Student: An arginine juts from one of the target's helices toward the second helix of an 83-residue minibinder. The target is an HTH rpiR-type domain-containing protein from Paeniclostridium.

Target sequence: MEVDLITQIKSAYSSLTKSEQKVATYTIENMKHIAYVSVTDVAKKCGVGEATIFRFAKKIGYSGYYEFKKDIIEIIENKSENNKREAKNKTYESIQTMLEHTIALHDDETLLNVAKVIKMQIIYTYLDLGYRIYQLKLPR

Starting binder: SPEEKKFKKVMLEAVEGMLDVLAFYRAEAQAQGFSPEETQAKVMAKARVLAKEQGKEAAEELGPPGMPDDLTQMLEDIMDAVL

Backbone model:
Amino acid sequence: MEVDLITQIKSAYSSLTKSEQKVATYTIENMKHIAYVSVTDVAKKCGVGEATIFRFAKKIGYSGYYEFKKDIIEIIENKSENNKREAKNKTYESIQTMLEHTIALHDDETLLNVAKVIKMQIIYTYLDLGYRIYQLKLPR
Amino acid sequence: SPEEKKFKKVMLEAVEGMLDVLAFYRAEAQAQGFSPEETQAKVMAKARVLAKEQGKEAAEELGPPGMPDDLTQMLEDIMDAVL
């Protein structure tokens, strides 16, 4: 429900970056537009990158942008907690979208987990080197 | 150090956000029937756009002097290594 979404945003607000706070403000003020606009257009209107919107959704408690957008659509379309028949029809459409996203993320779960560990080690190595280079370029 | 921790936190969040977006676009390209080579090219092109966006946002979060072009290059190097 809308109150639950606003509560999630408020609970996470202190952990949001300035750019993520722009997404939070836009969501509260422009919920109807988020329901019907692409993530690319939301990014443009917020003045942030698409990755910022995905991070925002995860920080406020969603597994991804599609779950976040799905809840907004349900709020806008005024679904009651007891209207299971309408929720089933929307659930089918939302499940199809989430299945496409989830399948891509969870292909061969065991191999994906090993690849994630290797990727994270590569990332941390680059961050260590990147910090040293960054420090050398800071003004005295 | 606190400065190193902040730098790594900001950059790691940028990388994780980029990977989440790129996974979405990879899945869409695969569902549309693009070849593995075409899908990879689309993902890498998107990665460069995201790196520019995230380099700017990271520079704003880290504060002066910012250095958004340097942060963009670091993010591109990471994407080249893991994609």

How do the two fit together?

Tutor: That arginine is R55. The binder's first two helices cover it and the target's nearby E50, A51 and F54, while the first and third meet a tyrosine-rich stretch from Y124 to Y134. Every structure and effect here is a model's prediction, plausible but untested by experiment. Each variant is compared with its parent, the best design so far.

Student: What does M11F+A81P do?

Tutor: Predicted affinity falls. In the parent, M11 in helix 1 grazes the target's L127, and A81 in helix 3 rests against its Y126. Proline may disrupt that helix, but the variant has no reliable pose and either mutation could be responsible.

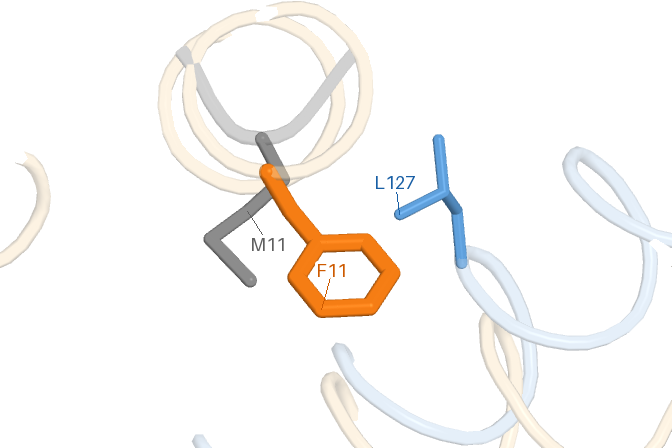
M11F overlaid on the parent's pose near L127, with the old side chain gray, the new one orange and target residues blue. In every panel, a dashed line is a polar contact in that particular model; the text counts only contacts that most of the models share.

Student: And E61Q+M74Q?

Tutor: It is predicted to bind worse. E61 in helix 2 lies against the target's T17, and M74 in helix 3 against its G130, I133 and Y134. The pair removes a charge and makes a greasy side chain polar, but without a dependable pose the cause stays open.

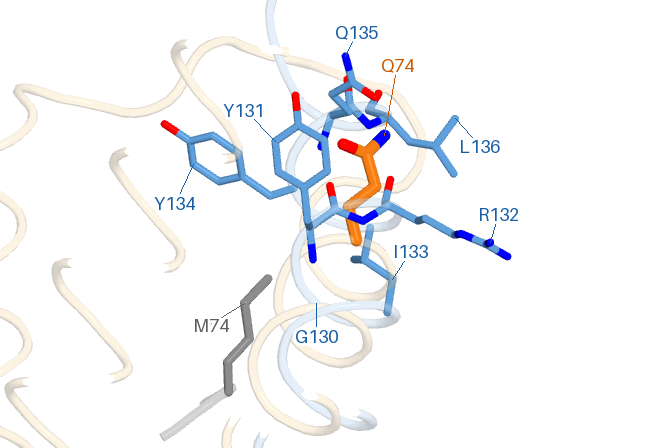
M74Q overlaid on the parent's pose, with target residues G130 to L136.

Student: What about E53A+E57L, both in helix 2?

Tutor: The pair is predicted to be tolerated. E53 touches the target's G49, while E57 hydrogen-bonds to its T52 and G49 backbone and forms a salt bridge with R55. Leucine can make none of those bonds, so they may be dispensable, though the new pose is uncertain.

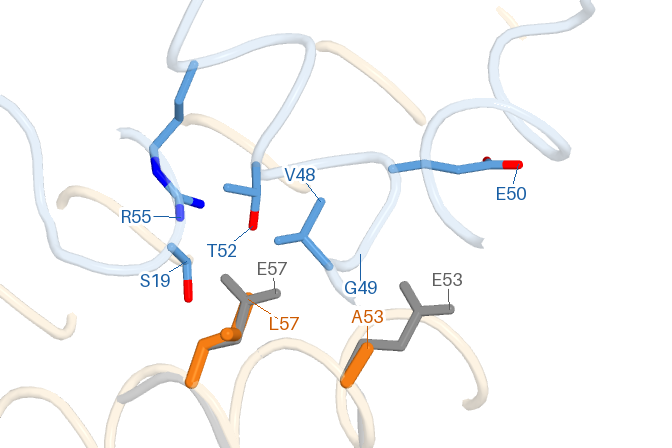
E53A and E57L overlaid on the parent's pose near the target's S19, G49, T52 and R55.

Student: What happens with F7Y?

Tutor: Predicted affinity hardly moves. This helix 1 ring stays against the target's G130, Y131 and Y134, and its new hydroxyl allows a hydrogen bond to the G130 backbone. The binder's M74 meanwhile trades the target's I133 and Y134 for Y126, which may offset the gain. The parent stays.

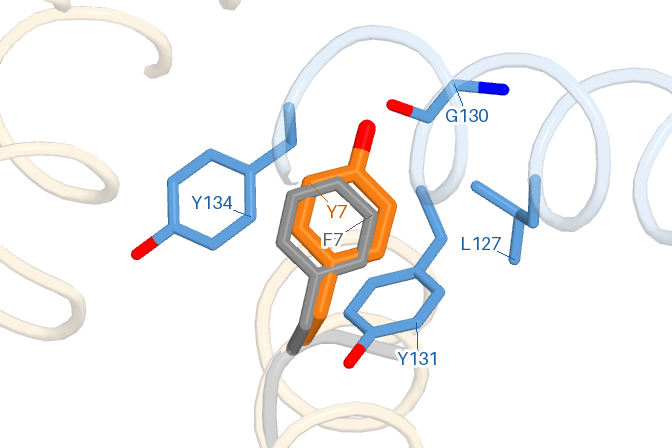
F7Y among the target's L127, G130, Y131 and Y134.

Student: And F7Y+Q54E?

Tutor: That comes out ahead in the prediction and becomes the parent. Y7 makes the same contacts as when tried alone. In helix 2, Q54 hydrogen-bonds to the target's T52 and R55; E54 instead forms a salt bridge with R55, still resting on A51. Since F7Y alone is neutral, the gain probably comes from placing an acid against the arginine.

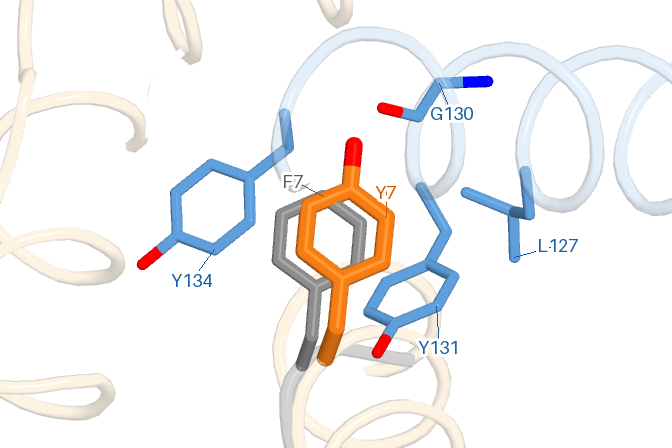
F7Y in this variant, beside the target's G130, Y131 and Y134.

Student: How does E53Q fare?

Tutor: It is predicted to boost binding, and is carried forward. Both side chains touch the target's G49 and hydrogen-bond to its E50 backbone. Glutamine plausibly keeps that fit while removing a negative charge near the acidic E50. The binder's L50 also settles against E50, as Y25 loses some contact there.

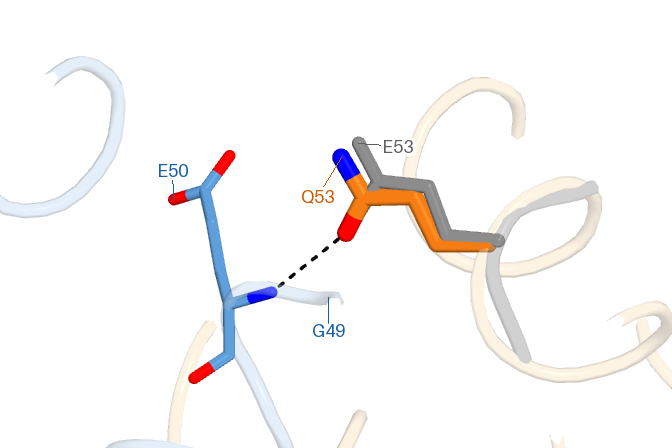
E53Q beside the target's G49 and E50.

Student: What of E3Q+Q30G?

Tutor: Predicted affinity falls sharply. Both lie in helix 1, where E3 only skims the target's Y131 and Q30 has no lasting contact. Those contacts don't explain the drop, and the variant's pose is unreliable. Glycine may destabilize the helix, but it is never tried alone.

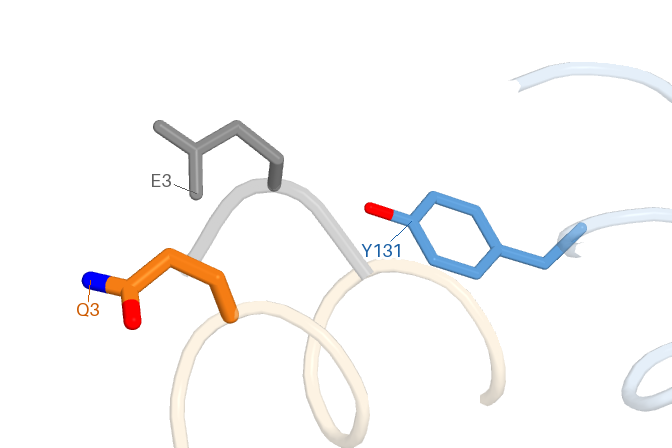
E3Q overlaid on the parent's pose near the target's Y131.

Student: And S1G+Y25H+P64Q?

Tutor: This is predicted to be advantageous, and all three enter the parent. The loop after helix 2 gains contact, as Q64 reaches the target's Y134 and L138 where proline makes no steady contact. In helix 1, H25 keeps the tyrosine's hydrogen bond to the target's E50 but drops the one to T40. G1 gives up a faint touch on Y131. The binder's E57 also loses its bonds to the target's G49, T52 and R55. No single mutation can take the credit.

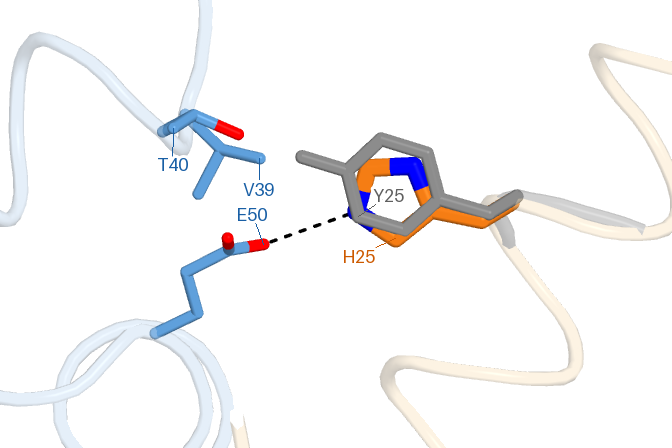
Y25H near the target's V39, T40 and E50.

Student: What does A81L do?

Tutor: It is predicted to diminish binding. Leucine keeps alanine's contact with the target's Y126 and adds I122, but the binder's K8 loses the target's L127 and its D77 loses Y126. The extra bulk may nudge neighboring residues away from the surface.

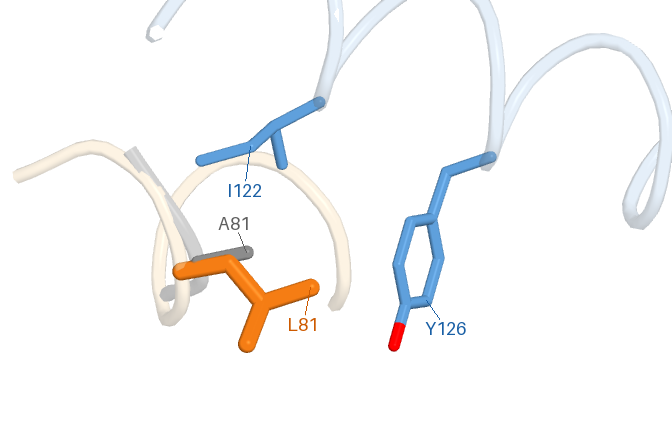
A81L beside the target's I122 and Y126.

Student: How about E13R+L62F?

Tutor: The prediction is essentially unchanged. E13 in helix 1 makes a backbone hydrogen bond with the target's R55; R13 lies against R55, bringing like charges together. F62 in helix 2 touches the target's Y134 as leucine does, while the binder's Q64 and M74 lose that ring. The rearrangement brings no net benefit, and the parent stays.

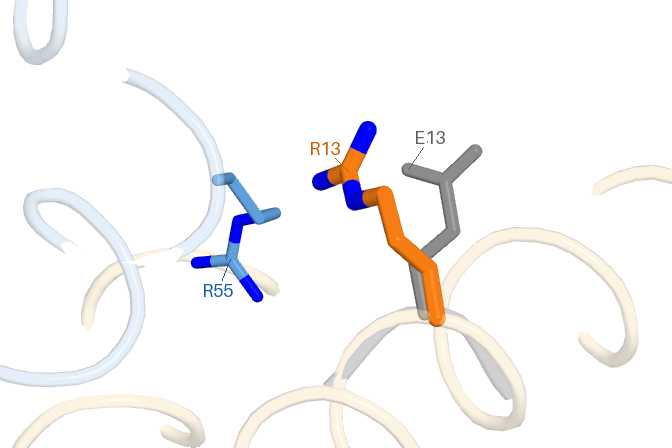
E13R beside the target's R55.

Student: And E3A+K46E+E57R?

Tutor: It is predicted to be tolerated, though it isn't kept. A3 skims the target's Y131 much as E3 does. In helix 2, K46E swaps a hydrogen bond to the target's T40 and a salt bridge with E50 for an acid near E50. E57R leaves the target's S19 and lies against the positive R55. The contacts don't explain why two like-charge pairings cost so little.

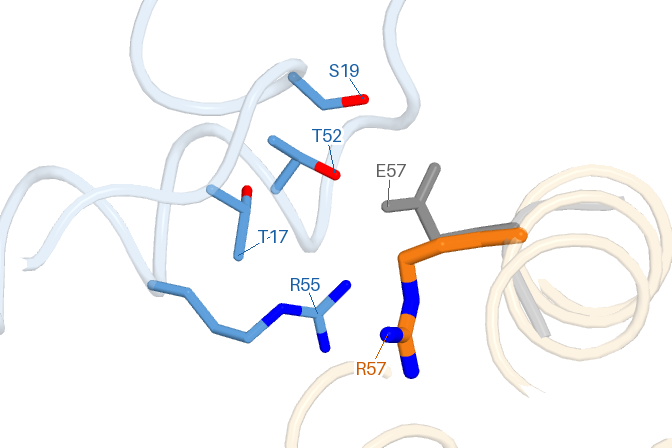
E57R near the target's T17, S19, T52 and R55.

Student: What happens with F24A+L50F?

Tutor: It is predicted to bind far worse. F24 in helix 1 nestles against the target's V39, F54 and Y65, and L50 in helix 2 against its E50. Neither replacement holds a contact, and the binder's D20 loses its salt bridge with the target's K58. Stripping the ring from a hydrophobic patch is a likely cause, though L50F may contribute.

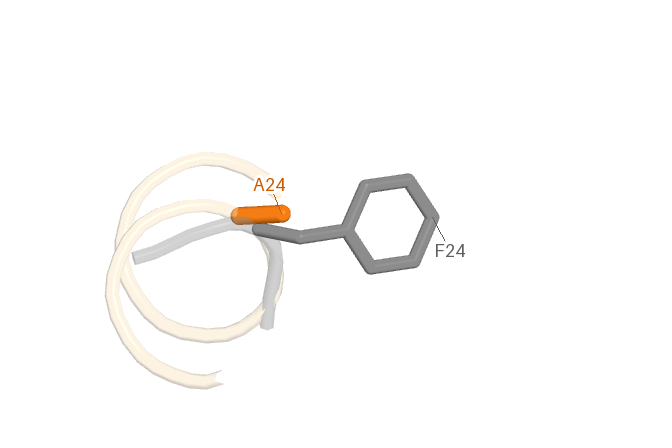
F24A, with the parent laid onto the variant's pose and no target residue near enough to draw.

Student: What about M74Q+D77K, both in helix 3?

Tutor: Predicted affinity rises, making this the parent. Q74 only brushes the target's G130 and I133, where methionine lies firmly against both and Y134. K77 stays on the target's Y126, as aspartate does. Lysine's long, positive side chain may suit an aromatic ring better, but the mutations aren't separated. M74Q also appears in an earlier losing pair, so its company seems to matter.

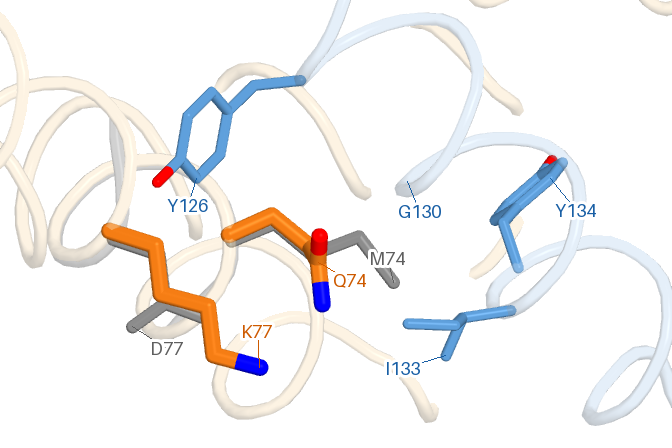
M74Q and D77K near the target's Y126, G130, I133 and Y134.

Student: And K77R?

Tutor: It comes out level in the prediction. Arginine rests on the target's Y126 just as lysine does, suggesting that either long, basic side chain serves. The parent keeps lysine.

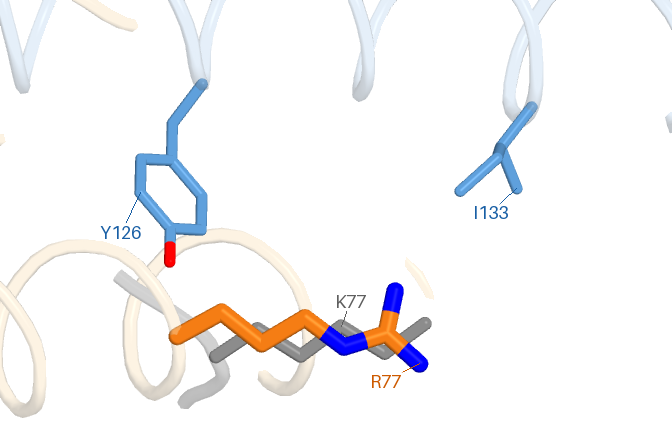
K77R beside the target's Y126 and I133.

Student: How does F24I fare?

Tutor: It is predicted to be severely damaging. Isoleucine keeps the target's F54 but misses V39 and Y65, and the binder's H25 loses its hydrogen bond to the target's E50. Hydrophobicity alone seems insufficient: the patch appears to need the ring's breadth and reach, which fits the alanine variant too.

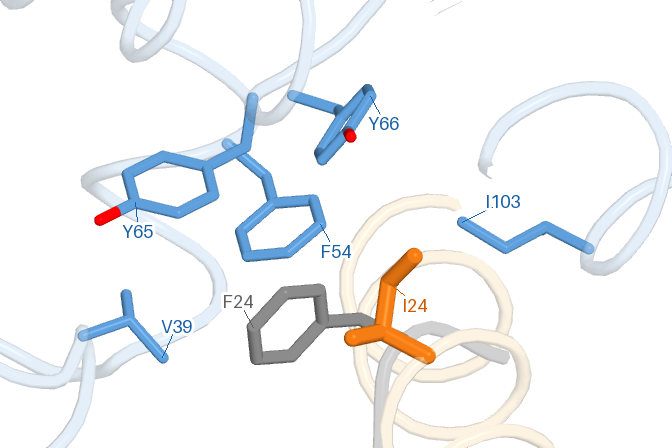
F24I near the target's V39, F54, Y65 and Y66.

Student: What does E57T do?

Tutor: Predicted affinity holds steady, and the parent stays. Threonine gives up the hydrogen bond to the target's S19 and only grazes T52 and R55. With the leucine and arginine variants also neutral, binder position 57 looks permissive.

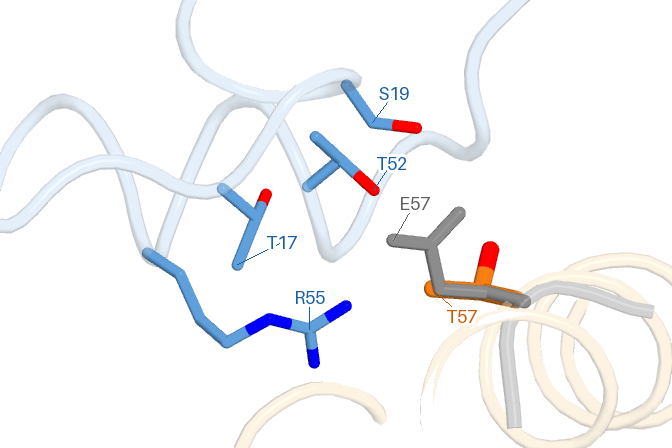
E57T near the target's T17, S19, T52 and R55.

Student: And E54V+K77I?

Tutor: It comes out far behind in the prediction. Valine cannot keep E54's salt bridge with the target's R55, and isoleucine puts a branched, uncharged side chain where K77 meets the target's Y126. With no trustworthy pose, the blame can't be divided.

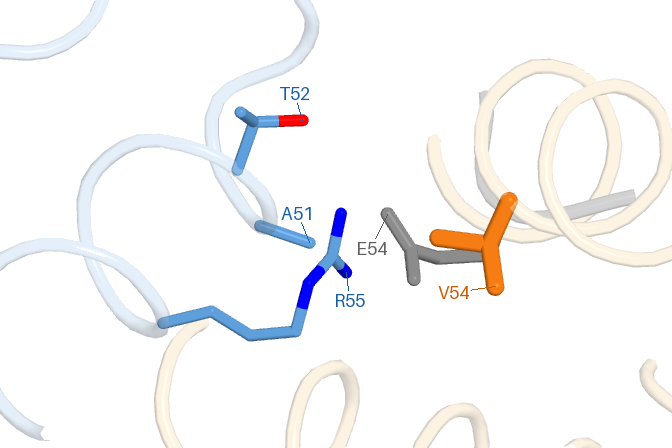
E54V with the target's A51, T52 and R55.

Student: What about E54T?

Tutor: Predicted affinity falls steeply. Threonine makes only glancing contact with the target's A51 and R55, and the salt bridge is gone. The binder's E57 pairs with R55 instead, without rescuing the result. The acid apparently needs to be at position 54, where it can also rest on A51.

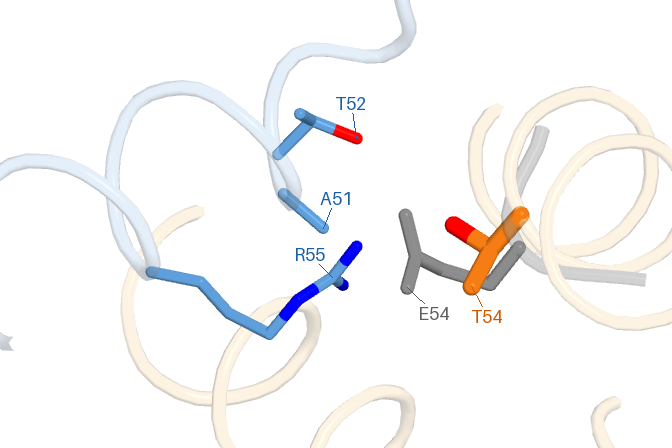
E54T beside the target's A51, T52 and R55.

Student: And E13R+E54K+E61Q?

Tutor: This is predicted to diminish binding greatly. None of the new residues holds on to the target, so the old contacts with its R55, A51 and T17 disappear. The binder's D20 also loses the target's K58, and V21 loses E50 and A51. Lysine facing R55 is the natural suspect, given the other results at position 54, but it isn't isolated here.

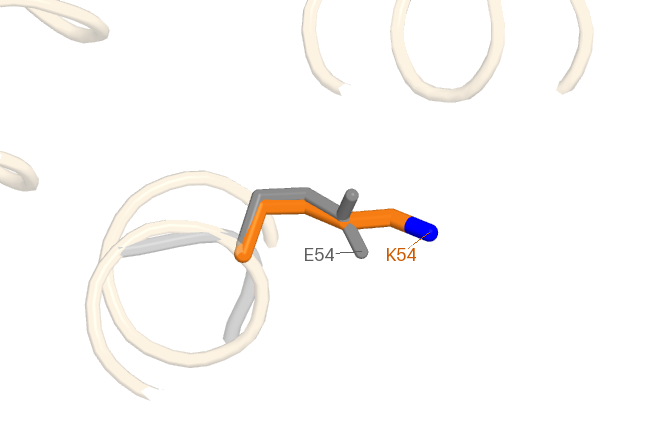
E54K, with the parent laid onto the variant's pose and no target residue close enough to show.

Student: Which design is best overall?

Tutor: The one carrying S1G+F7Y+Y25H+E53Q+Q54E+P64Q+M74Q+D77K. It is predicted to bind far better than the start, with a confidently modelled interface.

Final binder: GPEEKKYKKVMLEAVEGMLDVLAFHRAEAQAQGFSPEETQAKVMAKARVLAKQEGKEAAEELGQPGMPDDLTQQLEKIMDAVL

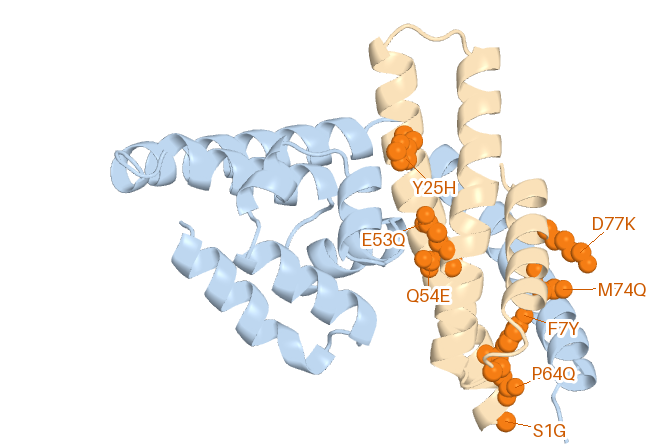
The final complex, with the target pale blue, the binder pale orange and side chains that differ from the start as orange spheres.

Student: So what does this target want from a binder?

Tutor: The predictions most clearly favor an acid at binder position 54, paired with the target's R55, and phenylalanine at 24, spanning its V39, F54 and Y65. Beside them, they prefer neutral glutamine to glutamate at 53, near the target's E50.

On the tyrosine-rich stretch, they accept phenylalanine or tyrosine at binder position 7. They favor small alanine at 81 and accept lysine or arginine at 77, both against the target's Y126. H25, Q64, Q74 and K77 arrive only in combinations, so their individual worth is uncertain. The binder's K8, D20 and D70 form salt bridges with the target's D128, K58 and K137, but are never varied. Position 57 takes very different side chains.

The predictions argue against shrinking the ring at 24, removing or reversing the charge at 54, and adding bulk at 81. More tentatively, they discourage glycine or proline within the helices.